User: The target is a response regulator receiver protein from Sphingobacteriaceae.

Target sequence: MTKKKTMLYVEDDSEMQGLIMDILDYEGIEVIMDTGKNLYRLLDEHEVGMILMDENLRWCQGSDLCKQLKSLSNYQHVPVIMISGLWDIPSIALECGADGYIRKPFDMYDIMSTINLHYAHS

Starting antibody Fv: VH: QVQLVESGGGVVQPGRSLRLSCAASGFNFRYSEMHWVRQAPGKGLEWVAVIESNENQKSYIESVKGRFTISRDNSKNTLYLQMNSLRVEDTAVYYCALDRKVFGQSSFNWGQGTLVTVSS VL: DVVMTQSPLSLAVTLGQPASISCRSTQSVKYLGGVNQLNWFQQRPGQSPRRLIYKASDRDSGVPDRFSGSESGTDFTLKISRVEAEDVGLYYCMQDFHDPETFGQGTKVEIK

The two are predicted to dock like this:
């Protein structure tokens, strides 16, 4: 049975939310947005094919959420892509078990090339 | 500049209903988490409800579950609180509130409040 | 529900002197290794609240640096280094990690 895959975008900056959502909508990607507070409920309610996660959230670091997700058998299979402007994002992504990363600043190509790489393998 | 203006408060008898509105401007309402917080006369602040940027996630304090419904109309930049089966203990000033981050800068904004009085 | 307990409930301070308000939560208010989701609000007489501190120690926009927050485990402290006349009012801690979000009882600050 072919399951519909949805992207979950975890971000709490309202201007970044608008910018990224516009890019993903233009590319025809179905996206659910979350600030990090409803992560597990949304994963349970939807067939999520990938998580795009900002590192700097008001309540926590996205890498801590990623590490937690990857430690749980029910969720560890979901690809996680970290987004950050931090110099050491490759090390952060490796340490938390993320499947990839996007460095800020980025353009549409950076986002789409990373997404296409991981969708092709999942 | 963020503006939040509550309306719809008044005096009602127990068991009746009221609908509060919060007119919002000066920010990207569609992507903002919105809250209702109340303060009974001479008492402390109490969180009542929250609605995420879409209507799929709502949460309430236990004492209002099943009686109050939080909602939003993104086309009108308006937050609502439908309050049914009102009780005397629901008497309070009701504030709408906004917790937001814009390009890394956090802020928390409150309206001026609207008074709801439930008395027989 | 997470209970937030403030102390003292009332505080009279001489103008220009420091003030300190404590808040304790019954549970941790952070993810493992994360940042405490603890806020401090000020409510001046007859006014709506405003946030002073978030993440236990970060000042909100426009908040004077005489306000500071600190933490130790589940114990949190708001300090005012030099109390000014405009600092009179109610102060609340609030956690926004657990559902529902909960406030402390409030602390009344007065000038004596």
């Amino acid at each position: 049975m072919t399951k519909k895959k949805t992207m979950l975008y975890v971000e709490d900056d309202s201007e970044m939310q608008g910018l990224i959502m516009d890019i993903l909508d233009y590319e025809g990607i179905e996206v659910i947005m979350d600030t990090g507070k409803n992560l597990y409920r949304l994963l349970d309610e939807h067939e999520v094919g990938m998580i795009l996660m900002d590192e700097n959230l008001r309540w926590c670091q996205g890498s801590d959420l990623c590490k937690q997700l990857k430690s749980l058998s029910n969720y560890q299979h979901v690809p996680v892509i970290m987004i950050s402007g931090l110099w050491d994002i490759p090390s952060i992504a490796l340490e938390c078990g993320a499947d990839g990363y996007i460095r800020k600043p980025f353009d549409m190509y950076d986002i789409m090339s990373t997404i296409n790489l991981h969708y092709a393998h999942s | 500049q963020v503006q939040l203006v509550e309306s719809g408060g008044g005096v009602v008898q127990p068991g009746r209903s009221l609908r509060l509105s919060c007119a919002a401007s000066g920010f990207n309402f569609r992507y903002s988490e919105m809250h209702w917080v109340r303060q009974a006369p001479g008492k402390g602040l109490e969180w009542v409800a929250v609605i995420e940027s879409n209507e799929n996630q709502k949460s309430y304090i236990e004492s209002v579950k099943g009686r109050f419904t939080i909602s939003r109309d993104n086309s009108k930049n308006t937050l609502y609180l439908q309050m049914n089966s009102l009780r005397v203990e629901d008497t309070a000033v009701y504030y709408c509130a906004l917790d937001r981050k814009v390009f890394g800068q956090s802020s928390f904004n409150w309206g001026q409040g609207t008074l709801v009085t439930v008395s027989s | 529900d997470v209970v937030m307990t403030q102390s003292p409930l009332s505080l009279a301070v001489t103008l220009g002197q420091p003030a300190s308000i404590s808040c304790r939560s019954t549970q941790s208010v952070k993810y493992l290794g994360g940042v405490n989701q603890l806020n401090w609000f000020q409510q001046r007489p007859g006014q709506s609240p405003r946030r002073l501190i978030y993440k236990a120690s970060d000042r909100d926009s426009g908040v004077p640096d005489r306000f500071s927050g600190s933490e130790s485990g589940t114990d949190f402290t708001l300090k005012i280094s030099r109390v000014e006349a405009e600092d009179v009012g109610l102060y609340y801690c609030m956690q926004d990690f657990h559902d529902p979000e909960t406030f402390g009882q409030g602390t009344k600050v007065e000038i004596k």

All structures and binding effects here come from computation, with nothing measured in the lab.

With each chain numbered sequentially, what does heavy F103K do in CDR-H3?

Advisor: Predicted affinity decreases. Heavy F103 rests against target E15 and hydrogen-bonds through its backbone to target D13, while the lysine variant cannot be placed reliably. Lysine might seem suited to these acids, but the ring's packing probably matters more.

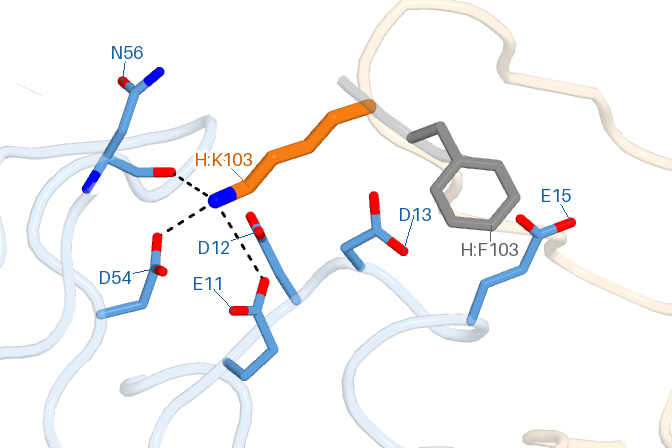
Heavy F103K near target D12, D13 and E15, with the old side chain gray, the new one orange and target residues blue. Here and below, any dashes link polar atoms that lie close in one sampled model; the text goes by what most predictions agree on, which may be fewer bonds.

User: What about heavy R100D, in the same loop?

Advisor: It gives a predicted loss. Heavy R100 only grazes target R58, and the variant's binding geometry is uncertain, so direct contacts do not explain the result.

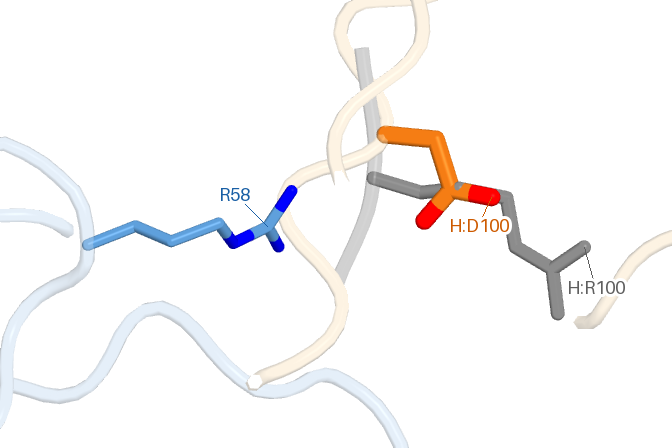
Heavy R100D beside target R58.

User: And heavy V102L?

Advisor: Predicted binding is reduced. Heavy V102 lies against E15 on a target helix; with leucine, no dependable arrangement emerges. This part of CDR-H3 may prefer a compact, beta-branched side chain.

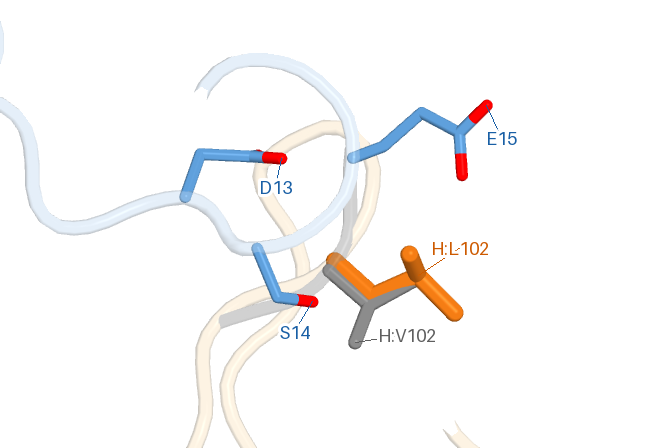
Heavy V102L with target D13, S14 and E15.

User: How does light K55Y, in CDR-L2, fare?

Advisor: Predicted affinity decreases. Light K55 lies along target R58, whereas the tyrosine's contacts are uncertain. A rigid ring may fit this loop less well than a flexible lysine.

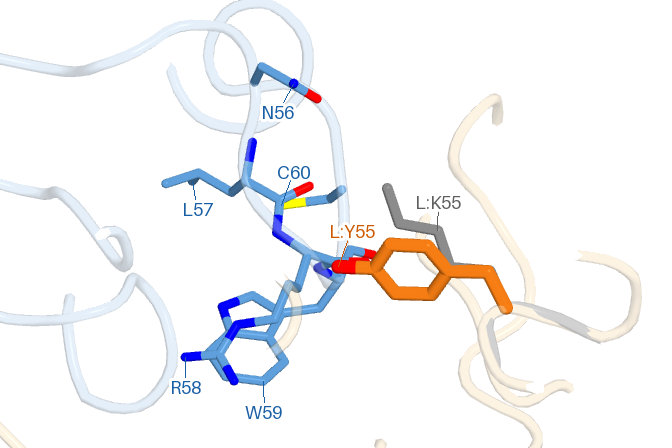
Light K55Y overlaid on the baseline pose, near target L57, R58 and W59.

User: What happens with heavy F103V?

Advisor: The result is a predicted loss. The model no longer settles on a complex, so the contacts with target D13 and E15 cannot be confirmed. Both valine and lysine fall short, suggesting that the broad aromatic surface is useful.

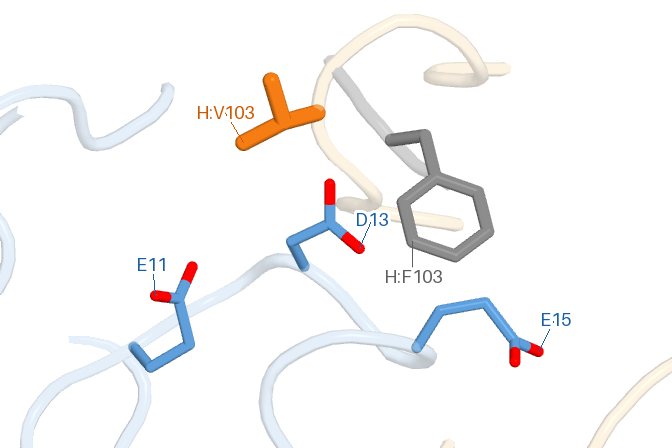
Heavy F103V overlaid on the baseline pose, with target E11, D13 and E15.

User: And heavy R100N?

Advisor: Predicted binding is reduced. Arginine's glancing contact with target R58 explains little, and the variant has no trustworthy placement. Since neutral and acidic replacements both lose, arginine's length or charge may support CDR-H3 itself.

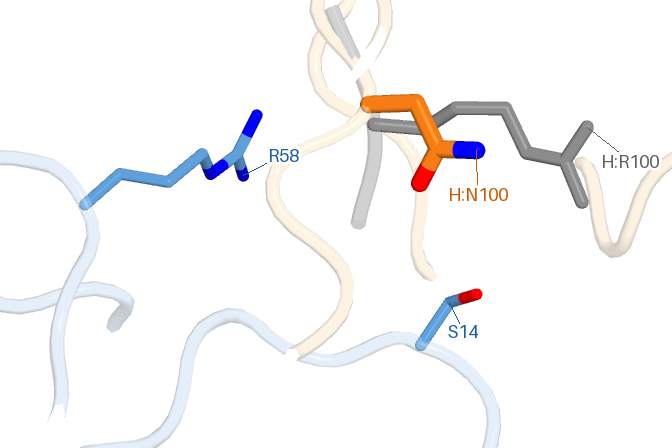
Heavy R100N overlaid on the baseline pose, with target S14 and R58.

User: In CDR-H1, what does heavy Y31L do?

Advisor: It lowers predicted affinity. Heavy Y31 covers target Q17, G18 and M21 on a helix and M33 on a strand. The leucine variant's position is unresolved. Glycine leaves an open spot on the helix, which a flat ring plausibly fills better.

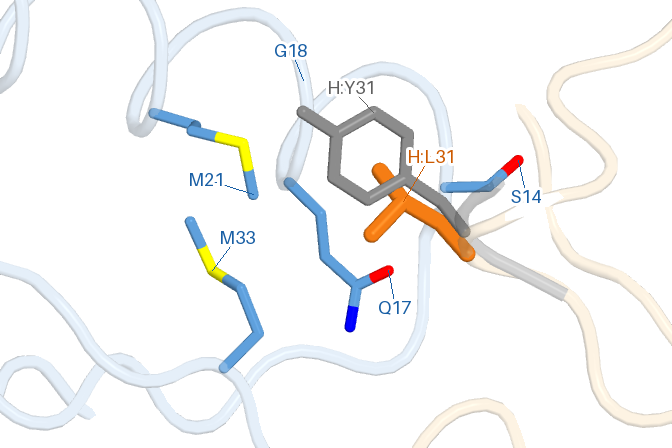
Heavy Y31L facing target Q17, G18, M21 and M33.

User: And heavy Y31N?

Advisor: This is also a predicted loss, with no reliable bound arrangement. Asparagine is polar but probably too small to span the target patch that tyrosine covers. As with leucine, the missing ring is the likely problem.

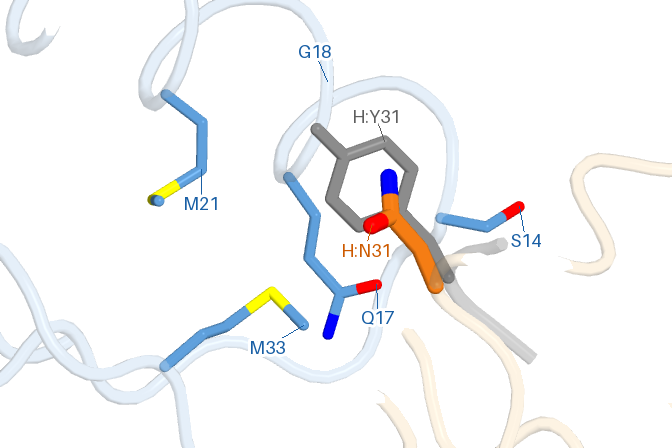
Heavy Y31N overlaid on the baseline pose, with target Q17, G18, M21 and M33.

User: What about light F97L, in CDR-L3?

Advisor: Predicted affinity increases, and this variant becomes the baseline. Neither residue touches the target consistently. Elsewhere, light Y31 gains a hydrogen bond to the backbone of target G36, and heavy D99 loses its backbone hydrogen bond to target R58. The benefit may be indirect, with the smaller side chain letting nearby loops settle differently.

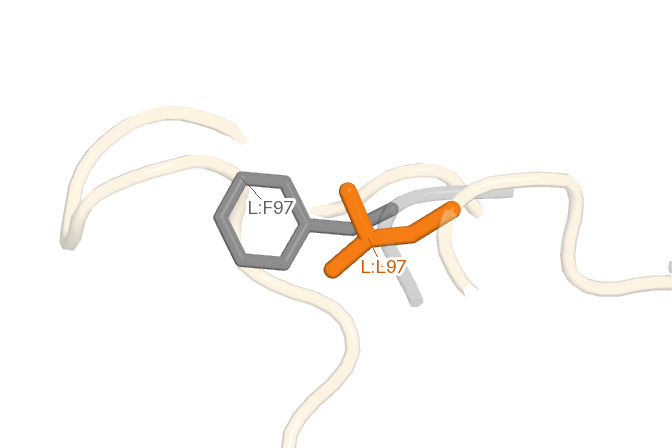
Light F97L, with no target residue close enough to draw.

User: How does its neighbor, light D96E, compare?

Advisor: Predicted binding is essentially unchanged, so light D96 stays. Aspartate sits against target W59, while glutamate instead makes a backbone hydrogen bond to target K37. The exchange appears roughly even.

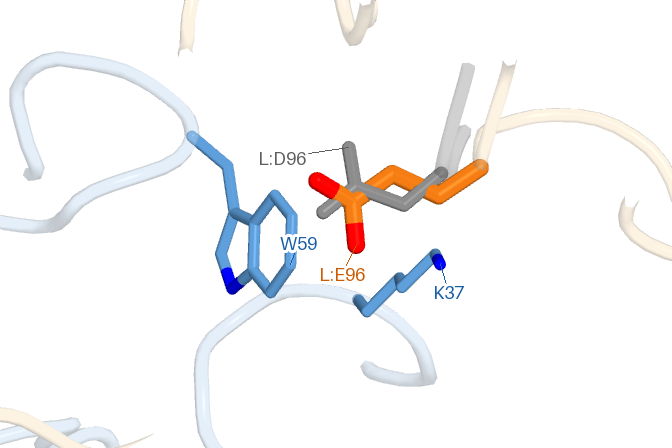
Light D96E with target K37 and W59.

User: And light V35I, in CDR-L1?

Advisor: Predicted affinity holds about level, and the substitution is not kept. Valine contacts target W59, and isoleucine reaches C60 as well. That extra contact apparently adds little.

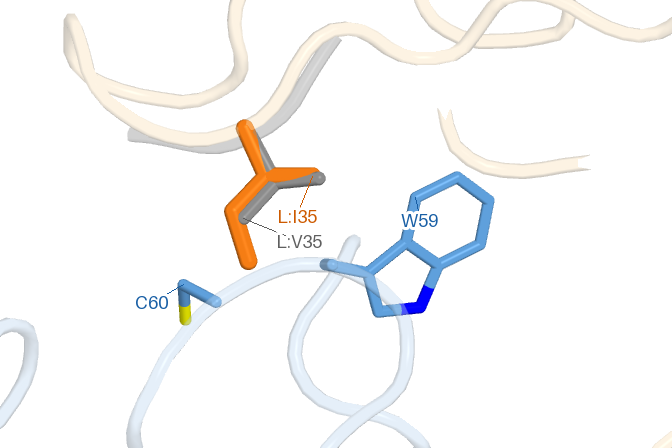
Light V35I beside target W59 and C60.

User: What does light K55D do?

Advisor: It causes a large predicted loss. In the baseline, light K55 hydrogen-bonds to the backbone of target L57 and leans on R58; the variant cannot be positioned with confidence. An acid near arginine sounds attractive, but aspartate is short and cannot donate that bond. Together with tyrosine's result, this suggests that lysine's flexible reach and amino group matter.

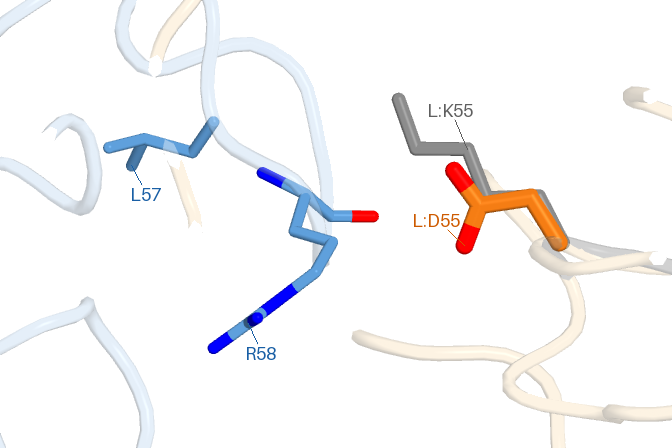
Light K55D overlaid on the baseline pose, with target L57 and R58.

User: What about heavy D99Y, in CDR-H3?

Advisor: It brings a large predicted gain and joins light F97L in the baseline. Aspartate's salt bridge with target R58 gives way to tyrosine packing against that arginine, possibly a cation-pi interaction.

Other contacts shift too. Heavy Y31 now touches target S14, light L32 meets target C60, and light Q37 hydrogen-bonds to the backbone of target R58. Lost are light Y31's bond to target G36, light K55's packing against target R58, and light E101's salt bridge with target K37. The gain may reflect this wider adjustment as well as the ring itself.

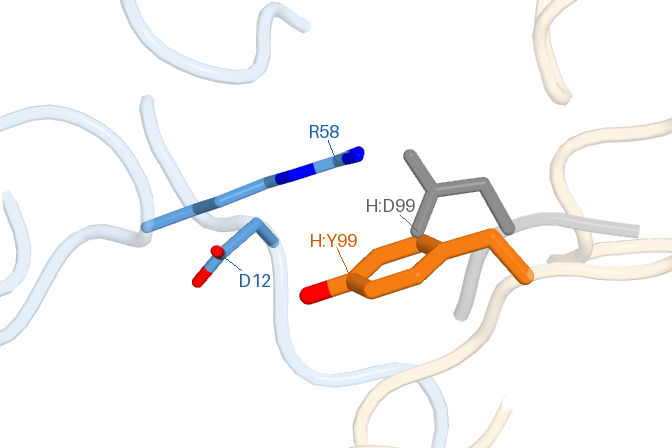
Heavy D99Y with target D12 and R58.

User: In CDR-H2, how does heavy Q57Y fare?

Advisor: There is little change in predicted binding, so the baseline stands. Glutamine at this stage only brushes target M33, D34, N38, R41 and L42. Tyrosine settles against target N38, and light D99 gains a salt bridge with target K37, without a clear net benefit.

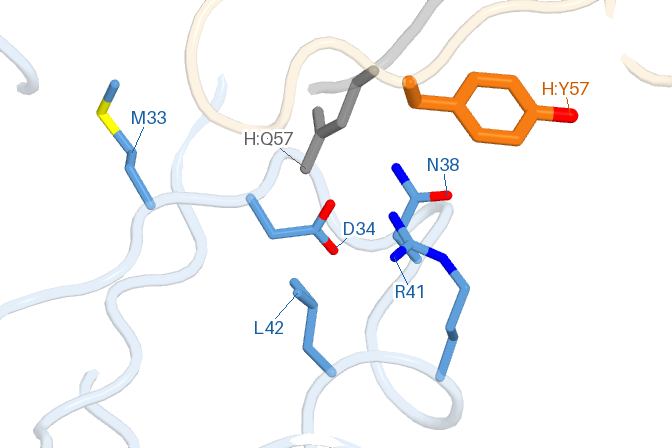
Heavy Q57Y among target M33, D34, N38, R41 and L42.

User: And heavy Q57I?

Advisor: Predicted binding is improved, and the substitution is carried forward. Isoleucine replaces glutamine's faint contacts with packing against target N38, while heavy R30 gains a salt bridge with target D25. Tyrosine also reaches N38, so that contact alone is not the explanation; isoleucine's compact shape or the added salt bridge may make the difference.

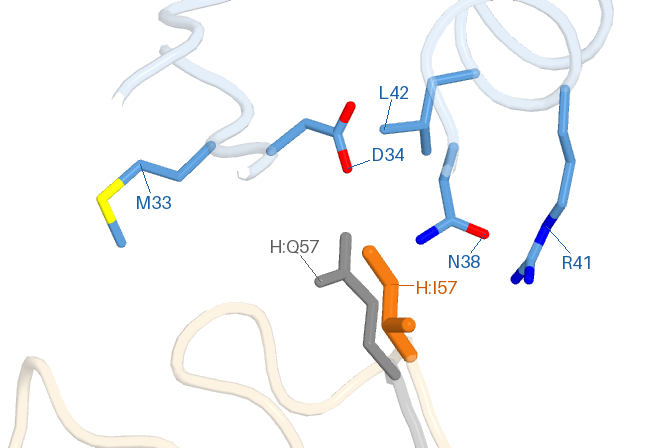
Heavy Q57I among target M33, D34, N38, R41 and L42.

User: Which variant is best overall?

Advisor: The one combining light F97L, heavy D99Y and heavy Q57I, a large predicted gain over the start. Its sequence is: VH: QVQLVESGGGVVQPGRSLRLSCAASGFNFRYSEMHWVRQAPGKGLEWVAVIESNENIKSYIESVKGRFTISRDNSKNTLYLQMNSLRVEDTAVYYCALYRKVFGQSSFNWGQGTLVTVSS VL: DVVMTQSPLSLAVTLGQPASISCRSTQSVKYLGGVNQLNWFQQRPGQSPRRLIYKASDRDSGVPDRFSGSESGTDFTLKISRVEAEDVGLYYCMQDLHDPETFGQGTKVEIK

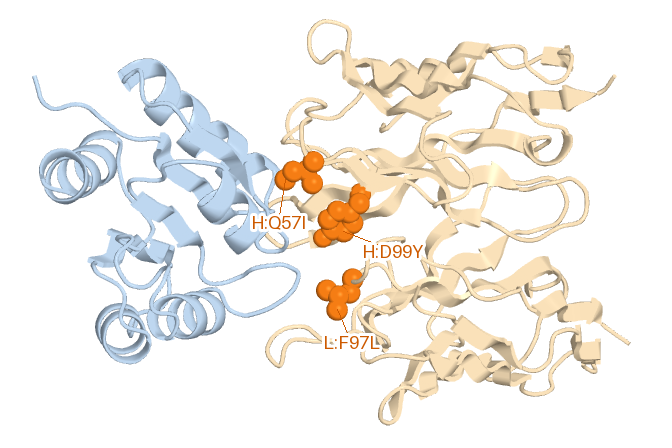
The final complex, with the target pale blue, the binder pale orange and side chains that differ from the start as orange spheres.

User: What does this target want from a binder?

Advisor: The predictions favor aromatic rings at heavy Y31, over the target's G18 and M21 patch, at heavy F103, against target E15, and at heavy Y99, against target R58. In the final complex, R58 also has acidic partners in heavy E33 and light D96. Heavy K101, never varied here, supplies a positive charge for target D12 and hydrogen bonds to target S14 and N56.

Medium-sized aliphatic side chains are favored at heavy I57, beside target N38, and at light L97, which in the final complex joins light Y31 and Q37 around target W59.

The predictions argue against removing the rings at heavy Y31 and F103, lengthening heavy V102 to leucine, or replacing the long basic side chains of heavy R100 and light K55. Charge matching alone is a poor guide: lysine at heavy 103, near target acids, and aspartate at heavy 100 or light 55, near target R58, all reduce predicted affinity.